The target is an HU family DNA-binding protein from Eubacteriales.

Target sequence: MIFLDNLLEVCSRKTGCGREQTEQIIALFLSEIVEELARGHKVDLGTEFGVFSVKLRTGAVAEGSPRTPKDSRYKVVFRENSGMKQRLKIQLPKEK

Starting minibinder: EEELELTEEEEEEIEQMSKESLIEIAMKLLESGKASPEFRRQIRALFKKASSPSLLRILFRVVRKWARLQ

Backbone model:
Amino acid sequence: MIFLDNLLEVCSRKTGCGREQTEQIIALFLSEIVEELARGHKVDLGTEFGVFSVKLRTGAVAEGSPRTPKDSRYKVVFRENSGMKQRLKIQLPKEK
Amino acid sequence: EEELELTEEEEEEIEQMSKESLIEIAMKLLESGKASPEFRRQIRALFKKASSPSLLRILFRVVRKWARLQ
Repeated sequence: MIFLDNLLEVCSRKTGCGREQTEQIIALFLSEIVEELARGHKVDLGTEFGVFSVKLRTGAVAEGSPRTPKDSRYKVVFRENSGMKQRLKIQLPKEK
Repeated sequence: EEELELTEEEEEEIEQMSKESLIEIAMKLLESGKASPEFRRQIRALFKKASSPSLLRILFRVVRKWARLQ
């Protein structure tokens, strides 16, 4: 499992930027993505990554489900763009 | 931090700005916030490589908010 601290250290090391500046800008970037999604906007991070969006969940809640209509009203979904799909295919072993 | 939010009119203005204009203003904001040379260089590179209008807008808002926090 990779945690945010691990990613921040890698970014700081690779860019030569200090850890504090790296943490601040990345935290703001993540916060901006969440804010755009909260406004109902799709967030397209480019061909090498993918698109976040919010899907409104509607319909009856199944009997016995822990989910209520209020609790599960919105769902964040992600769709890979071509660059990410291609990179994952190359690096992941093919299943026979 | 209460005044970090942009109006709908201001957000539309940003959407219509050219990539060069966004970069120019972002660099001025970084300078006013006393960003290190390494930080400024990395952010400029990110703007240049961004191909998505959505990503460009997000990057600009991040720089603006960052400068306000300094």

Every structure here is a computed model of target and binder, and every outcome is a prediction rather than a measurement.

## Candidate 1

Q: Judge the binder variant S54N/L55D/K65H: does predicted binding drop?

A: Yes, steeply, and no reliable pose emerges. In the starting design, S54 hydrogen-bonds to the target's D44 backbone, L55 rests against its F29 and L45, and K65 forms salt bridges with its E32 and E35. Putting aspartate on a hydrophobic patch and weakening a positive charge could both hurt. The start remains the parent, the best design so far.

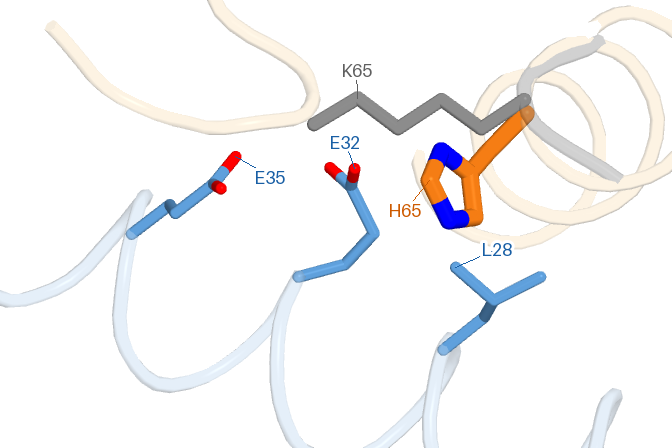
K65H overlaid on the parent's pose near target L28, E32 and E35, with the old side chain gray, the new one orange and target residues blue. These views use one predicted model apiece and draw its polar contacts as dashes; the text counts only contacts that most of the models share.

## Candidate 2

Q: Give a verdict on R57K/L59E: tighter, looser or the same?

A: Looser, the model predicts, and the binder's placement is uncertain. Lysine keeps the charge that pairs R57 with target E36, but has less reach. Glutamate replaces a leucine that grazes target F29, a likely poor neighbor for an acid.

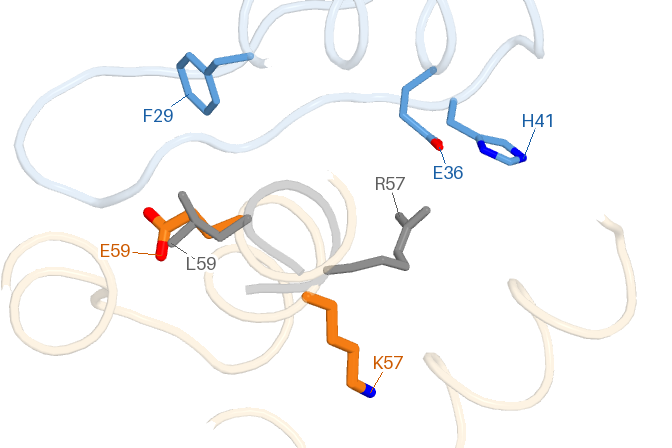
R57K/L59E overlaid on the parent's pose near target F29, E36 and H41.

## Candidate 3

Q: Would K34G/F39L/W66F bind any differently from the parent?

A: Yes, it is predicted to bind more strongly, and becomes the parent. Loop residue G34 makes a backbone hydrogen bond to target Q21, where lysine had no steady contact. L39 keeps phenylalanine's neighbors, target C17, Q21 and I25. In helix 4, F66 trades tryptophan's hydrogen bond to target Q24 and contact with L28 for a seat against Q21, Q24 and I25.

Smaller side chains may fit better here, though none can be credited alone. The gain comes despite losses elsewhere, including binder S52's bond to the target's D44 backbone.

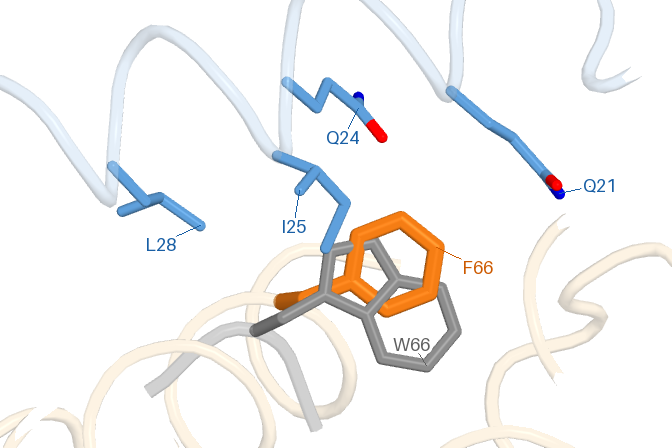
W66F beside target Q21, Q24, I25 and L28.

## Candidate 4

Q: Would G34H/E38F/V62L likely compromise the binder's hold?

A: Yes, severely in the prediction, which yields no trustworthy pose. All three add bulk at contact points: G34 by target Q21, E38 along target T15, G16 and C17, and V62 against target L28, F29 and E32. Crowding is a plausible cause.

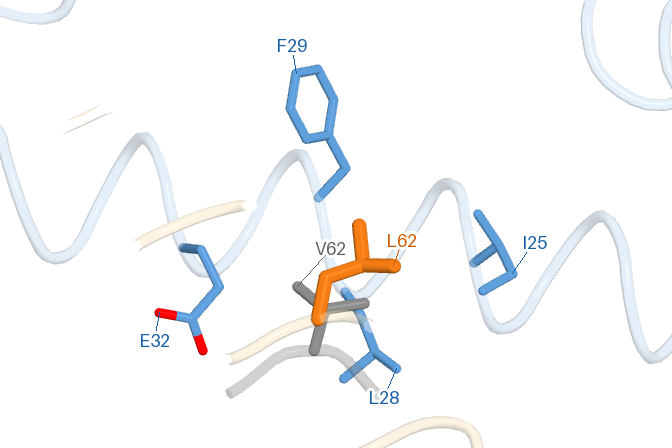
V62L beside target I25, L28, F29 and E32.

## Candidate 5

Q: Is L39T/K65R/Q70S predicted to improve on the parent?

A: No, it is a large step backward, with no dependable docking. Threonine offers less hydrophobic surface to target C17 and I25, and serine may fall short of Q70's hydrogen-bond partner, target Q24. Arginine keeps the positive charge facing target E32, so its share of the blame is unclear.

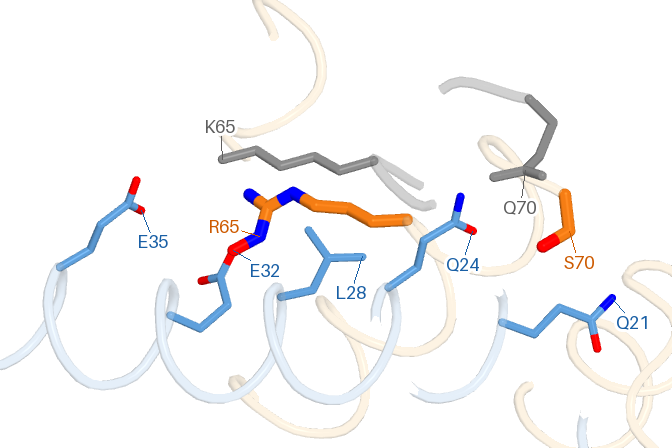
K65R/Q70S near target Q21, Q24, L28, E32 and E35.

## Candidate 6

Q: Is I58K/L59W/Q70Y an upgrade for binding?

A: No, it is a major predicted downgrade, and the pose is unresolved. Binder I58 and L59 both lean on target F29. Lysine might suit the nearby target E32 and E36, but it brings charge to that ring, while tryptophan may crowd it. Tyrosine also replaces the amide bonded to target Q24.

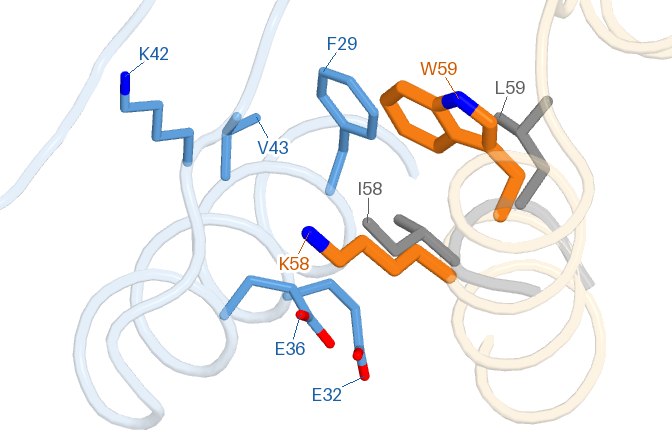
I58K/L59W overlaid on the parent's pose near target F29, E32, E36 and V43.

## Candidate 7

Q: Judge Q70I: does predicted binding drop?

A: Yes, it drops. The binder's terminal glutamine hydrogen-bonds to target Q24, whereas isoleucine only brushes Q21 and Q24. Binder L55 regains target F29 and K65 regains its salt bridge to target E35, yet the design still suffers, suggesting that the polar contact matters.

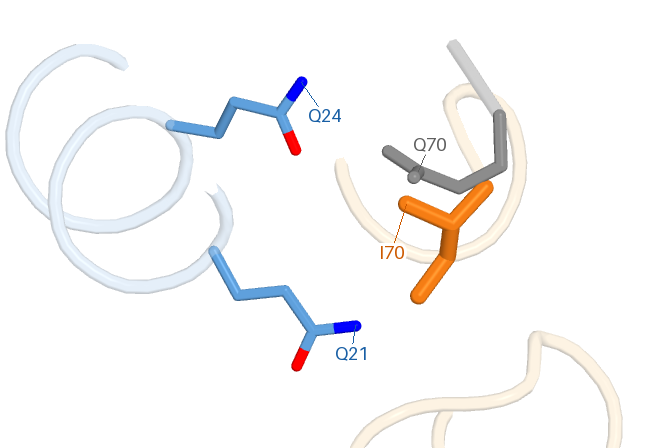
Q70I beside target Q21 and Q24.

## Candidate 8

Q: What is the verdict on A35L/K65E/L69W: tighter, looser or the same?

A: Much looser by prediction, with no convincing placement. K65E turns a salt-bridge partner of target E32 into a like charge, inviting repulsion. The other substitutions enlarge A35, at the edge of target Q21, and L69, which lies against target L28.

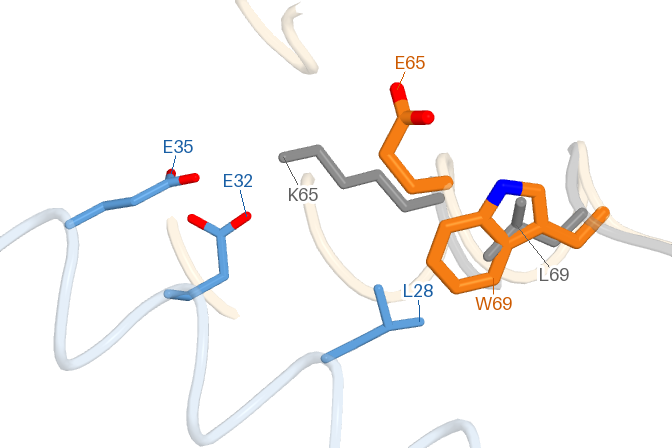
K65E/L69W overlaid on the parent's pose near target L28, E32 and E35.

## Candidate 9

Q: Would E38Q/R41M/I58T change how the binder holds the target?

A: Yes, it is expected to hold more weakly. Q38 keeps target G16 and C17 but loses T15, and position 41 has no steady contact either way. T58 gives up isoleucine's contact with target F29 and only skims E32 and E36, while binder R61 stops nestling against target E32. Lost hydrophobic cover on F29 is a plausible cost.

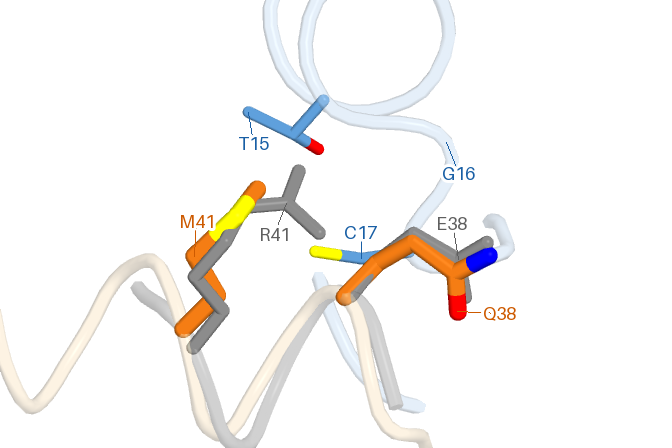
E38Q/R41M near target T15, G16 and C17.

## Candidate 10

Q: Would K65V likely compromise the hold?

A: Yes, the predicted loss is large, and the model cannot place the binder reliably. Lysine lays its hydrocarbon stem against target L28 and pairs its charged tip with target E32. Valine has neither the reach nor the charge. The earlier arginine variant also fared poorly, but its other substitutions leave open whether charge alone suffices.

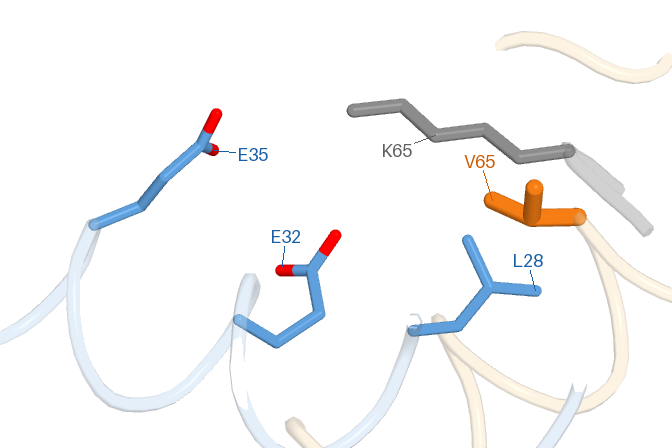
K65V beside target L28, E32 and E35.

## Candidate 11

Q: Is E38N predicted to be an improvement?

A: Yes, and it becomes the parent. Glutamate lay along target T15, G16 and C17. Asparagine keeps the latter two and adds a hydrogen bond to G16's backbone, while binder K65 settles against target E32. The short amide appears well placed for this target loop, where the longer glutamine made no such bond.

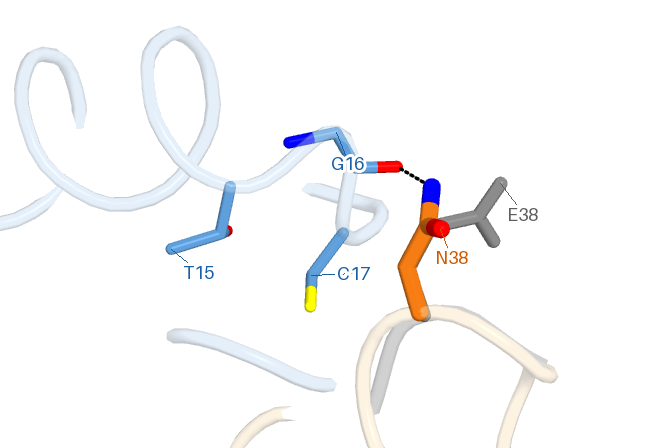
E38N beside target T15, G16 and C17.

## Candidate 12

Q: Is A35L an upgrade over this parent?

A: No, it is a large predicted downgrade. Leucine presses against target Q21, which alanine only grazed, but binder G34 and S36 lose their backbone hydrogen bonds to Q21. Binder N38 also swaps its bond to the target's G16 backbone for one to K14's. The extra bulk seems to displace a well-seated loop.

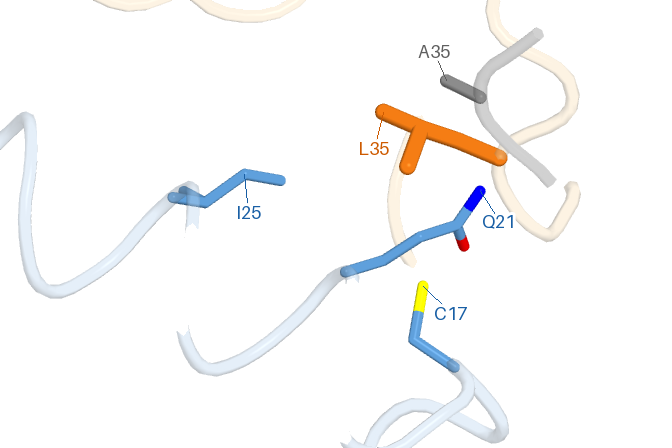
A35L beside target C17, Q21 and I25.

## Candidate 13

Q: Judge N38I/S54Y/V62D: does predicted binding drop?

A: Yes, sharply, leaving no credible pose. Isoleucine cannot make N38's side-chain bond to target G16, and tyrosine adds bulk near target D44. V62D is especially suspect, placing an acid among the target's hydrophobic I25, L28 and F29 and beside its acidic E32.

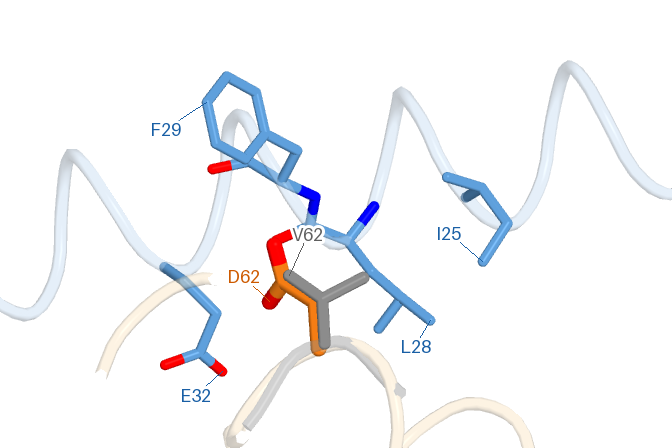
V62D overlaid on the parent's pose near target I25, L28, F29 and E32.

## Candidate 14

Q: Is E5W/G34N tighter, looser or the same?

A: About the same in the prediction, so the parent stays. W5 loses glutamate's salt bridge to target R39, and binder L59 slips off target F29. N34 keeps the bond to target Q21, which uses the binder's backbone and evidently does not require glycine.

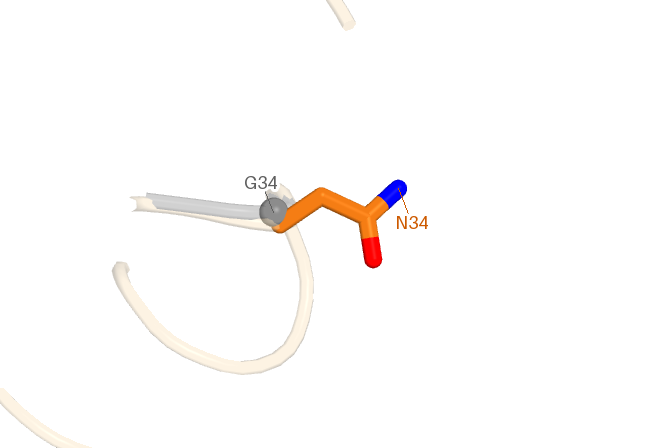
G34N, with no target residue close enough to be drawn.

## Candidate 15

Q: Would L39G/I43R/F66I bind any differently?

A: Yes, far more weakly by prediction, with the pose in doubt. All three positions border target I25. Glycine removes a side chain, arginine introduces charge and isoleucine replaces a broad ring, probably spoiling the hydrophobic fit together.

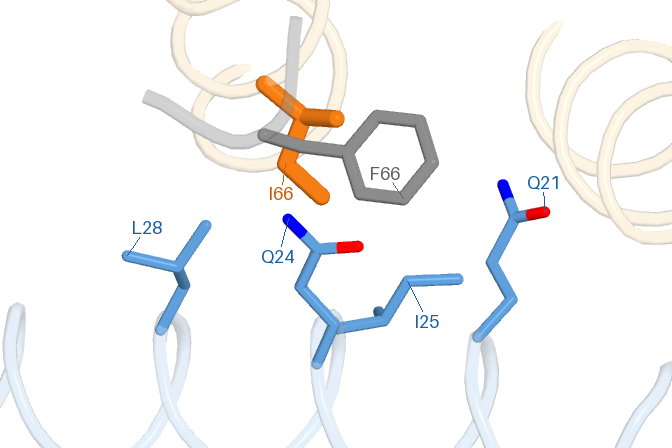
F66I beside target Q21, Q24, I25 and L28.

## Candidate 16

Q: Would N38D/Q42N/L69A likely compromise the hold?

A: Unlikely; the predicted hold stays about the same, and the parent is kept. D38 loses the bond to the target's G16 backbone, but N42 gains one to T15's, perhaps compensating. A69 no longer reaches target L28, binder I58 leaves target E36, and binder Q70 loses its bond to target Q24. That last bond is therefore not always essential.

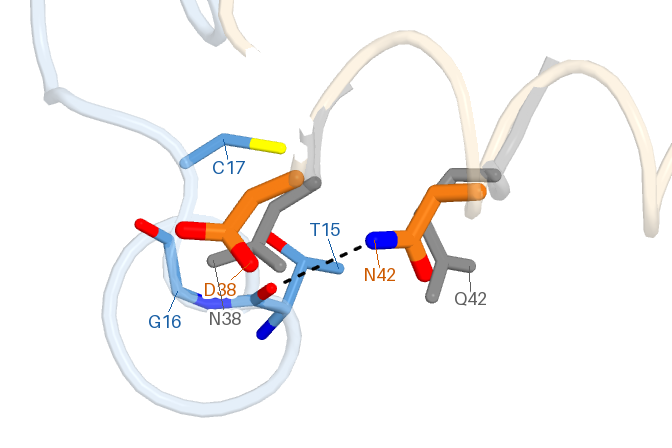
N38D/Q42N beside target T15, G16 and C17.

## Candidate 17

Q: Is I43A/L55V/R61Y predicted to improve on the parent?

A: No, it is a long step backward, without a settled pose. Alanine and valine shrink side chains facing target I25 and the F29/L45 patch, respectively. Tyrosine removes R61's like-charge encounter with target R39, but also forfeits its salt bridges to target E32 and E36.

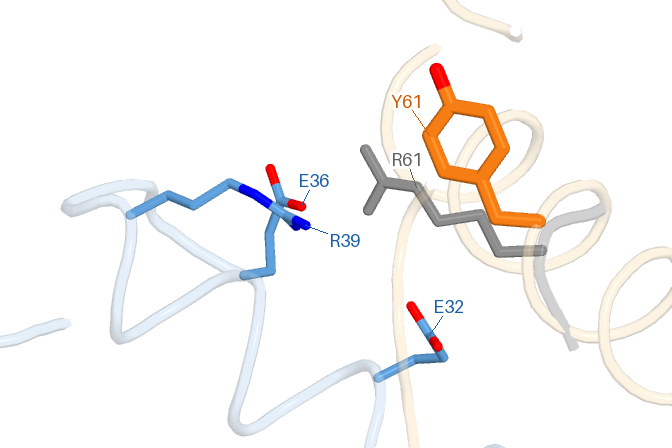
R61Y overlaid on the parent's pose near target E32, E36 and R39.

## Candidate 18

Q: Is I43L/P53L an upgrade?

A: Yes, a predicted upgrade, and it becomes the parent. L43 grazes target I25 just as isoleucine did, and position 53 in helix 4 has no steady contact before or after. Binder E11 gains a salt bridge to target R39, while I58 and L69 lose target V43 and L28, respectively. These contacts do not clearly explain the gain.

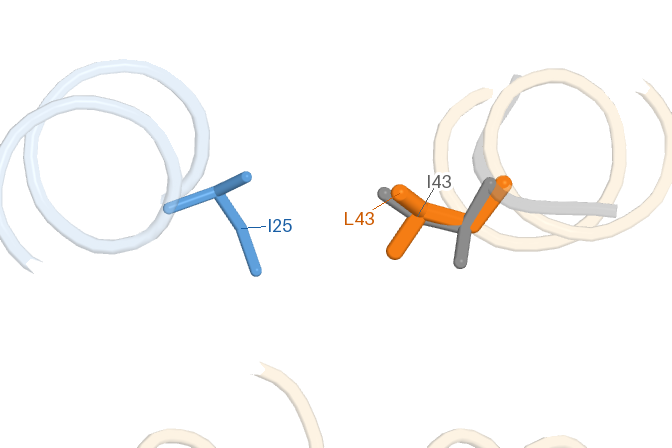
I43L beside target I25.

## Candidate 19

Q: Judge E12R/S51E/L56V: does predicted binding drop?

A: No, it climbs, and all three substitutions are kept. Loop residue S51 only brushed target G46. The longer E51 lies against target G46 and T47 and hydrogen-bonds to both T47's backbone and its side chain. Positions 12 and 56 have no steady contacts before or after, so E51 is the likeliest contributor, though it is not tested alone.

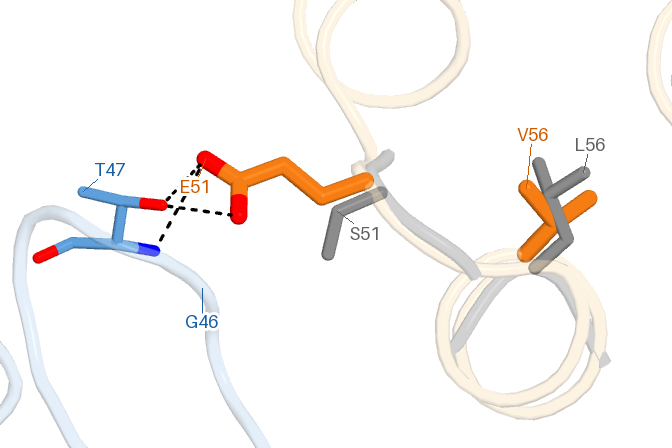
S51E/L56V near target G46 and T47.

## What the target wants

The best design is candidate 19, carrying E12R/K34G/E38N/F39L/I43L/S51E/P53L/L56V/W66F. It is predicted to bind far better than the start, with a confidently modeled interface.

Final sequence: EEELELTEEEEREIEQMSKESLIEIAMKLLESGGASPNLRRQLRALFKKAESLSLVRILFRVVRKFARLQ

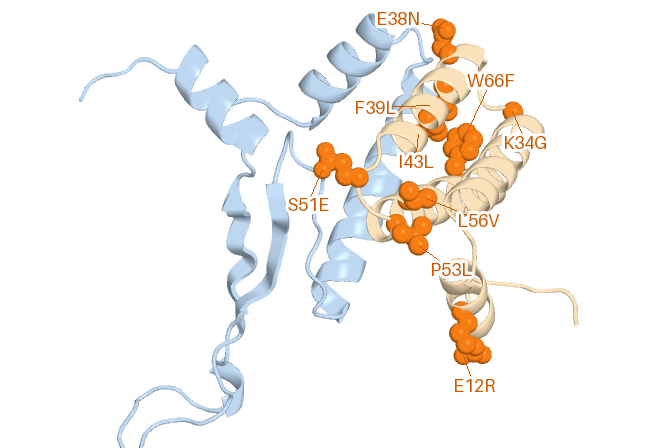
The final complex, with the target pale blue, the binder pale orange and side chains that differ from the start as orange spheres.

The predictions favor hydrophobic cover for the target's I25, L28, F29 and L45, supplied by binder L39, L43, L55, I58, L59, V62 and F66. Beside it, positive side chains meet the target's acids: R61 pairs with E32, and K65 with E32 and E35. At the edges, the favored residues are polar, with binder N38 at the target's G16 backbone, E51 at T47 and Q70 at Q24. A small residue at binder position 35 appears to preserve the loop's backbone bonds to target Q21.

The predictions most clearly disfavor leucine at binder position 35, valine at 65 and isoleucine at 70. Less certainly, since those substitutions come in groups, they argue against putting charge into the hydrophobic patch, enlarging V62, or stripping back the side chains that cover target I25 and F29.